Biochemist: Let's start from the two sequences.
Target, the ATP synthase epsilon chain from Lachnospiraceae: MEALMQLQIITPDHLMCDESVKMVEMRTAEGEIGVLPGHIPVTVMMAPGVTHITKADGSIRHIAIHDGFVEIQPDKVSIMAEIAEWPEEVDLDRAKAALSRARERITNPGPDTDIARARRAWARAAARIELLTREW
Starting binder, a 92-residue minibinder: SFIERLYELYEELLELLREAAEEEDPERRRELIEEILKRYVRIMLAVFRRHGFTPELFEQVQKFADAVQQYGSSSIKRVEEAFEAIIAVIRQ
Where does the binder sit, and what does the site look like?

Structural biologist: It covers strands and loops of the target with helix 2, helix 3 and the loop between them. The target offers a hydrophobic surface (Ile10, Met45, Phe69, Met80) with charges around it: Asp13, Glu71, Lys76 and Glu82. On the binder, Leu37, Val41, Leu45 and Phe48 of helix 2 cover the hydrophobic part. Arg42 pairs with Asp13, and Arg49 with Glu82. On helix 3, Gln69 hydrogen-bonds to Lys76, while Asp66 lies near Glu71, an acid beside an acid. None of this is measured: the structures are predicted, and a model judges binding from them.

Biochemist: The first variant is Phe53Gln plus Phe58Tyr. In the start, the reference for now, Phe53 in the loop touches the target's Met45 and Phe69, and Phe58 on helix 3 touches Thr43. What happens?

Structural biologist: Predicted affinity hardly moves, so the reference stays. Gln53 keeps Met45 but loses Phe69, and Tyr58 still rests on Thr43. Losing an aromatic contact might be expected to cost something; the contacts don't show what offsets it.

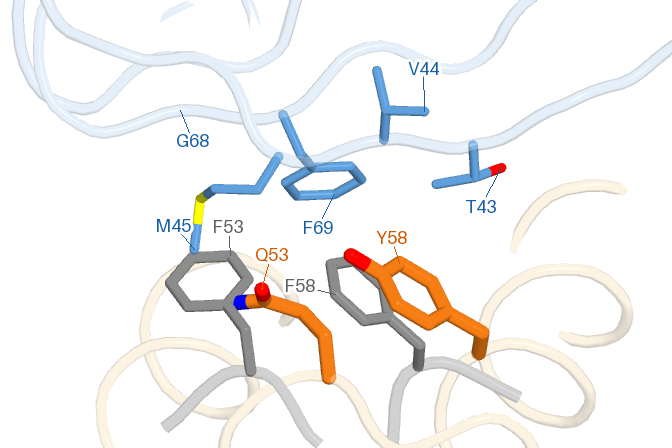
Close-up of Phe53Gln and Phe58Tyr near target residues Thr43, Met45 and Phe69, with the old side chains gray, the new ones orange and the target blue. Here and below, any dashes link polar atoms that lie close in one sampled model; the discussion ignores those that don't recur across predictions.

Biochemist: Next is Tyr40Trp plus Asp66Asn. Tyr40 on helix 2 touches Met80, and Asp66 is the acid near Glu71.

Structural biologist: This variant scores above the reference and replaces it. Trp40 reaches Ile10 and Ser78 as well as Met80, and Asn66 hydrogen-bonds to Gln73. A larger aromatic covering more surface and the removal of a like charge near Glu71 are both plausible reasons, but the two mutations aren't separated.

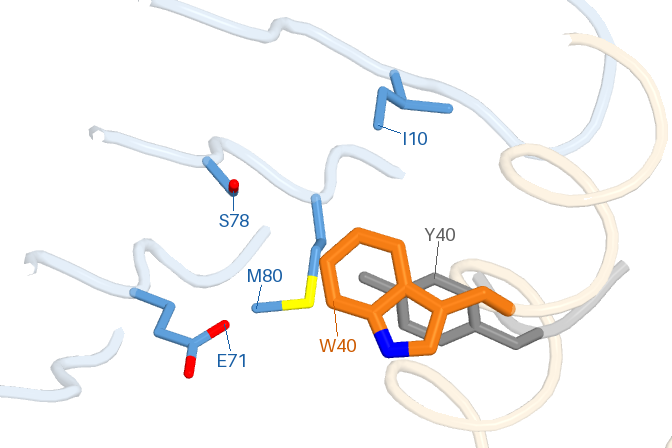
Close-up of Tyr40Trp with target residues Ile10, Glu71, Ser78 and Met80.

Biochemist: On that new reference, take Tyr7Arg plus Val41Thr. Tyr7, on helix 1, has no steady contact with the target; Val41, on helix 2, touches Ile10, Thr11 and Met80.

Structural biologist: By the model, it is less likely to bind, and the reference stands. Thr41 keeps all of Val41's contacts, and Arg7 makes none. Nearby, Leu37 loses Leu15, and Lys38 loses a hydrogen bond to the backbone of Asp13. Those losses may matter, but they can't be assigned to either mutation.

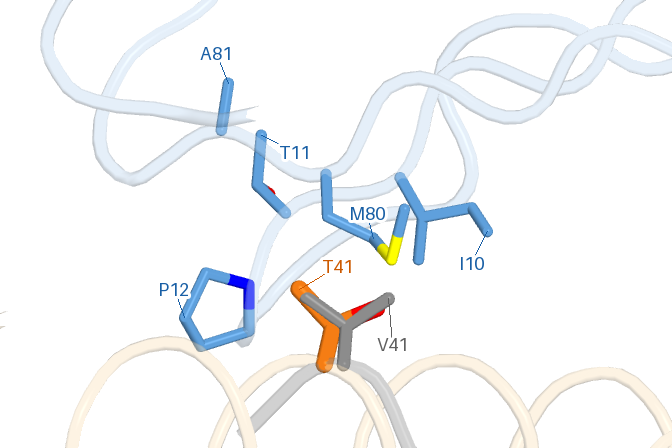
Close-up of Val41Thr with target residues Ile10, Thr11, Pro12, Met80 and Ala81.

Biochemist: Now helix 3: Phe58His plus Gln69Glu. Phe58 rests on Pro41, Val42 and Thr43, and Gln69 hydrogen-bonds to Gln8 and Lys76.

Structural biologist: Predicted affinity falls, so nothing carries forward. His58 gains a hydrogen bond to Thr43 but leaves Pro41 and Val42, while Glu69 forms a salt bridge with Lys76. The new polar contacts probably don't repay what slips nearby, where Phe48 loses Thr43 and Met80.

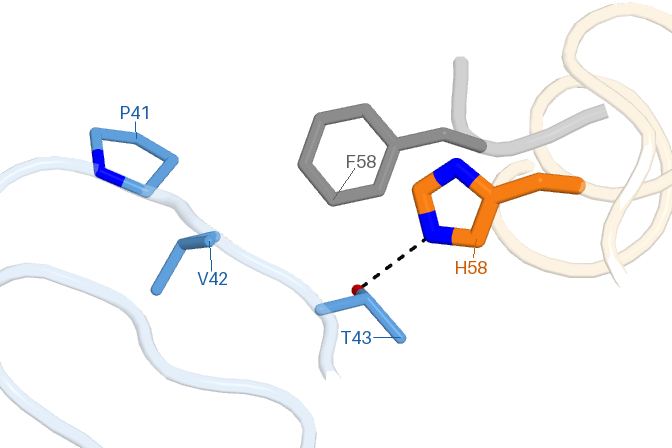
Close-up of Phe58His with target residues Pro41, Val42 and Thr43.

Biochemist: What about Trp40Tyr plus Gln62Arg? Trp40 covers Ile10, Ser78 and Met80; Gln62, on helix 3, only grazes Pro41, Glu71, Ile72 and Gln73.

Structural biologist: It scores below the reference, which is kept. Tyr40 hydrogen-bonds to Glu71 and holds Met80, but gives up Ile10 and Ser78. Arg62 makes only slight contact, with Thr43. The new hydrogen bond evidently isn't enough here, though the contacts don't say which mutation costs more.

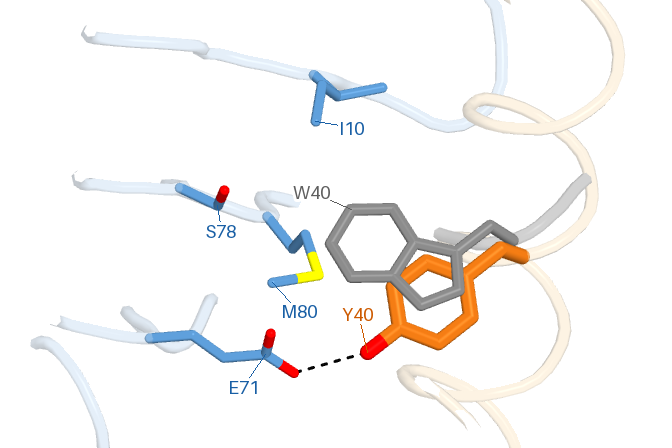
Close-up of Trp40Tyr with target residues Ile10, Glu71, Ser78 and Met80.

Biochemist: A triple on helix 2: Val41Ser plus Leu45Tyr plus Arg49His. Val41 touches Ile10, Thr11 and Met80; Leu45 touches Pro12, Phe69, Met80 and Glu82; Arg49 makes a salt bridge with Glu82.

Structural biologist: Predicted affinity drops sharply, and the reference holds. The model can't place this variant reliably on the target, so there are no new contacts to read. Disturbing the hydrophobic centre and the Glu82 pairing together may be too much, but no single mutation can be blamed.

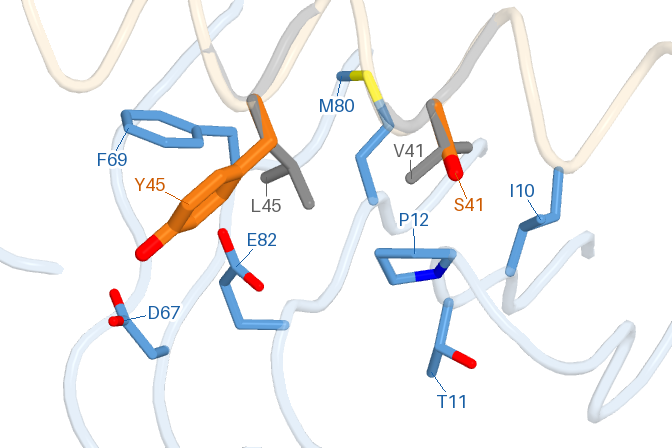
Close-up of Val41Ser and Leu45Tyr, laid onto the earlier design's pose, with target residues Ile10, Pro12, Phe69, Met80 and Glu82.

Biochemist: Then Leu37Gln plus Arg42Lys plus Gln62Asn. Leu37 touches Ile10 and Leu15, Arg42 lies on Pro12, and Gln62 is the grazing residue on helix 3.

Structural biologist: By the model, this one is much less likely to bind; we keep the reference. Its position on the target is again uncertain. Polar Gln37 is probably a poor partner for Ile10 and Leu15, though the other two mutations may contribute.

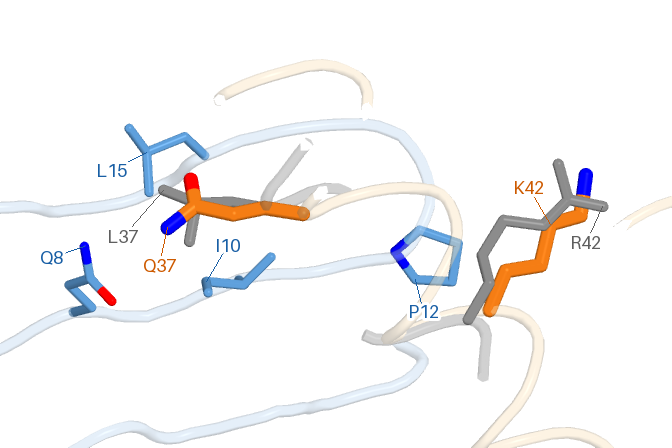
Close-up of Leu37Gln and Arg42Lys with target residues Gln8, Ile10, Pro12 and Leu15.

Biochemist: Consider Leu45His plus Phe53Met plus Gln62His. Leu45 sits on Pro12, Phe69, Met80 and Glu82, and Phe53 now touches Thr43, Val44, Met45 and Phe69.

Structural biologist: It scores far below the reference, which remains in place. No dependable interface is predicted. Polar His45 likely suits Phe69 and Met80 less well than leucine does, but the variant doesn't isolate it.

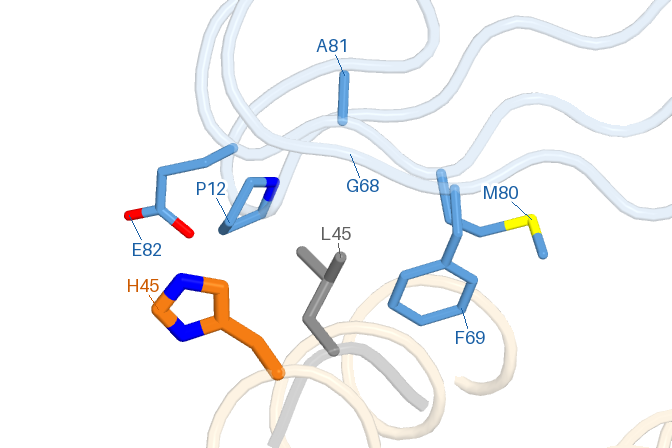
Close-up of Leu45His with target residues Pro12, Phe69, Met80 and Glu82.

Biochemist: Val41Thr returns, now with Phe48His and Val61Ile. Phe48, on helix 2, touches Thr43, Phe69 and Met80; Val61, on helix 3, merely brushes Glu71.

Structural biologist: The prediction is for weaker binding, so the reference is unchanged. Thr41 again keeps Val41's contacts. His48 holds Phe69 and gains Met45 but loses Thr43 and Met80, and Ile61 has no steady contact. A more polar ring at 48 may fit this hydrophobic patch less well.

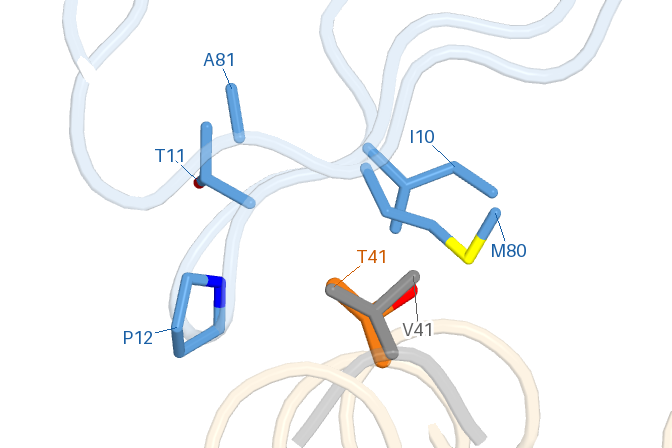
Close-up of Val41Thr with target residues Ile10, Thr11, Pro12, Met80 and Ala81.

Biochemist: And Trp40Tyr plus Phe48Ala plus Phe53Thr, which alters three aromatics touching the target?

Structural biologist: Predicted affinity falls here too, and the reference stays. Tyr40 keeps only Met80, Ala48 only Phe69 and Thr53 only Met45. Smaller side chains probably leave more of the hydrophobic surface uncovered.

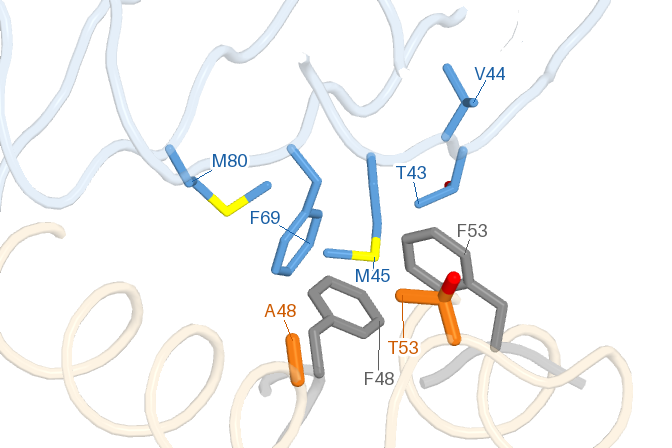
Close-up of Phe48Ala and Phe53Thr with target residues Thr43, Val44, Met45, Phe69 and Met80.

Biochemist: Back to helix 3 for Gln62Arg plus Gln69Arg. Gln69 hydrogen-bonds to Gln8 and Lys76.

Structural biologist: The model gives it a much lower chance of binding, so it isn't adopted. Arg69 makes a salt bridge with Glu71 and a hydrogen bond to Ser78, but it also sits near Lys76, positive beside positive. That repulsion may contribute; Arg62 adds only a slight touch on Glu71.

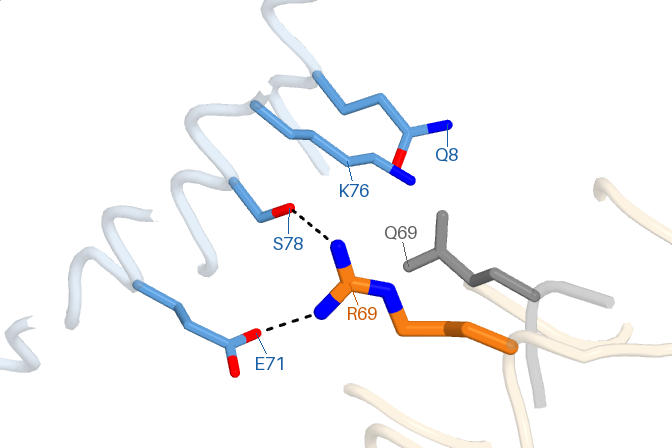
Close-up of Gln69Arg with target residues Gln8, Glu71, Lys76 and Ser78.

Biochemist: Lys38Leu plus Gln62Leu puts leucine on both helices. Lys38, on helix 2, lies along Pro12, Asp13 and His14 and hydrogen-bonds to the backbone of Asp13.

Structural biologist: Predicted affinity falls a long way, and the reference is retained. The variant has no trustworthy placement on the target, so the contacts can't explain the result.

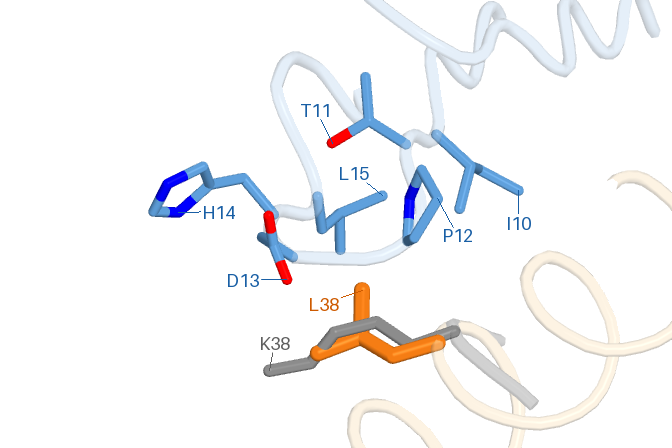
Close-up of Lys38Leu with target residues Pro12, Asp13, His14 and Leu15.

Biochemist: Next, Arg42Gln plus Leu45Glu plus Gln69Tyr. Arg42 touches Pro12, Leu45 the hydrophobic patch and Glu82, and Gln69 its two polar partners.

Structural biologist: It ranks far below the reference, which carries on. The predicted pose is unreliable once more. Glu45 would put a negative charge where leucine met Phe69, Met80 and the acid Glu82, a likely problem, though not a proven sole cause.

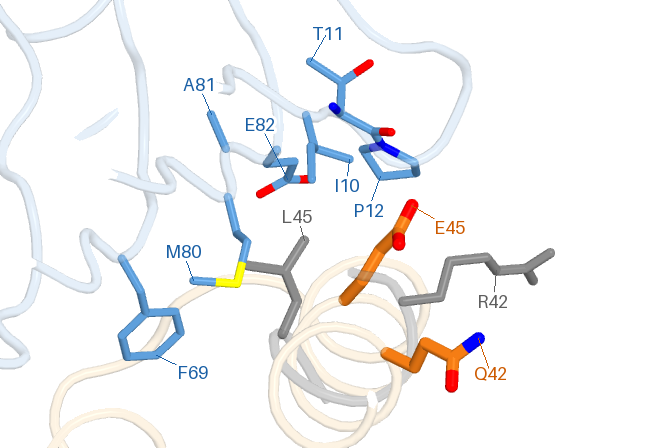
Close-up of Arg42Gln and Leu45Glu with target residues Pro12, Phe69, Met80 and Glu82.

Biochemist: Phe58Gly plus Gln62Met removes one helix 3 side chain and changes its neighbour. Phe58 covers Pro41, Val42 and Thr43, while Gln62 still only grazes the target.

Structural biologist: By the model, this variant is more likely to bind, and it becomes the reference. Gly58 touches nothing steadily, but Met62 settles on Pro41, Glu71 and Gln73. Hydrophobic Met62 may make up for the lost phenylalanine; the pair was tested only together.

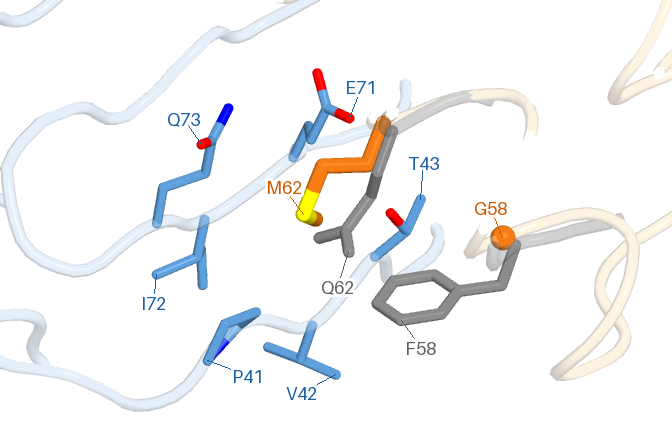
Close-up of Phe58Gly and Gln62Met with target residues Pro41, Val42, Thr43, Glu71 and Gln73.

Biochemist: On this reference, try Lys38Val plus Trp40Tyr plus Val41Thr. Lys38 touches Pro12, Asp13 and His14; Trp40 touches Ile10 and Met80; Val41 touches Ile10, Thr11 and Met80.

Structural biologist: Predicted affinity rises, giving a new reference. Val38 and Thr41 keep the contacts of the residues they replace, and Tyr40 touches Met80 and hydrogen-bonds to Glu71. Trp40Tyr and Val41Thr both appeared earlier in variants that scored lower, so the gain may depend on Val38 or on the changed background. The contacts don't decide.

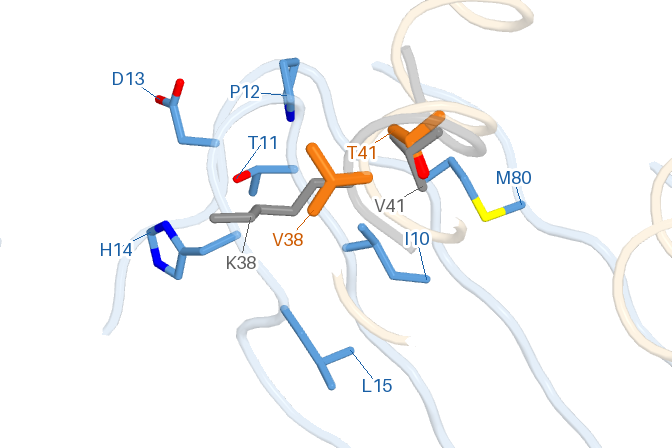
Close-up of Lys38Val and Val41Thr with target residues Ile10, Thr11, Pro12, Asp13, His14 and Met80.

Biochemist: Leu37Ala plus Phe48Glu: Leu37 rests on Ile10, and Phe48 on Met45 and Phe69.

Structural biologist: The variant scores well below the reference, which stays. Ala37 and Glu48 still reach the same target residues, but Tyr40 loses its hydrogen bond to Glu71. A charged side chain against Met45 and Phe69 is probably unfavourable, and the smaller Ala37 may add to the cost.

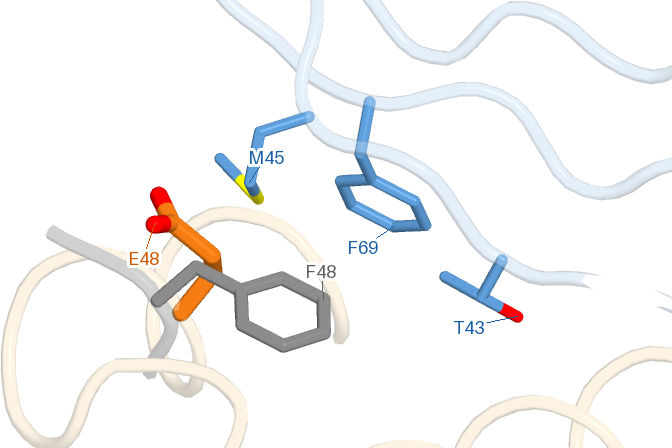
Close-up of Phe48Glu with target residues Thr43, Met45 and Phe69.

Biochemist: And Thr41Ala plus Gln69Glu? Thr41 touches Ile10, Thr11 and Met80, and Gln69 hydrogen-bonds to Lys76.

Structural biologist: A large fall in predicted affinity, so the reference is kept. Ala41 loses Thr11, and Phe48 and Phe53 both lose Met45. Glu69 gains a salt bridge with Lys76, which evidently doesn't compensate. The smaller Ala41 may be part of the cause.

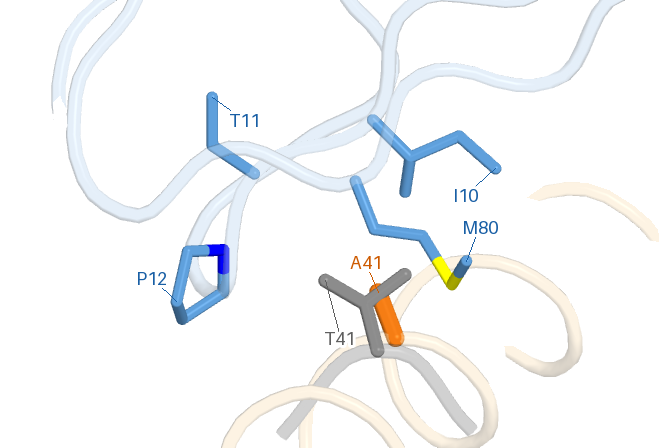
Close-up of Thr41Ala with target residues Ile10, Thr11, Pro12 and Met80.

Biochemist: So which design ends up best, and what does this target want from a binder?

Structural biologist: The best is the variant that brought in Lys38Val, Trp40Tyr and Val41Thr, and it is predicted to bind far better than the start.
Final design: SFIERLYELYEELLELLREAAEEEDPERRRELIEEILVRYTRIMLAVFRRHGFTPELGEQVMKFANAVQQYGSSSIKRVEEAFEAIIAVIRQ

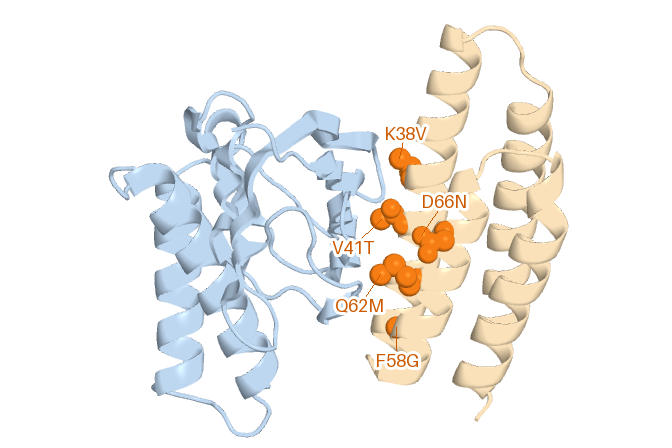
The whole final complex, with the target pale blue, the binder pale orange and the side chains that differ from the start as orange spheres.

Structural biologist: Compared with the start, it carries Lys38Val, Val41Thr, Phe58Gly, Gln62Met and Asp66Asn; position 40 is back to tyrosine. The predictions favor a hydrophobic core on helix 2: Leu37 on Ile10, Leu45 on Pro12 and Phe69, and Phe48 on Met45 and Phe69. Polar, charged or smaller replacements there came only in variants that scored lower, though always alongside other mutations. Position 40 wants an aromatic, with tyrosine or tryptophan favored depending on the background. Position 41 accepts valine or threonine; serine and alanine appeared only in variants that fell sharply.

Biochemist: And around that core?

Structural biologist: Keep Arg42, which hydrogen-bonds to the backbone of Pro12, and Arg49, which pairs with Glu82. Valine at 38 suits Pro12, Asp13 and His14 in the best design, yet leucine there, paired with Gln62Leu, fell far. On helix 3, methionine at 62 serves well beside glycine at 58, while arginine, asparagine, histidine and leucine at 62 appeared only in variants that fell. Neutral Gln69 suits Lys76; glutamate, arginine and tyrosine there all came with losses. Avoid an acid at 66, close to Glu71. Since most mutations were tried in company, these are leanings of the model, not rules.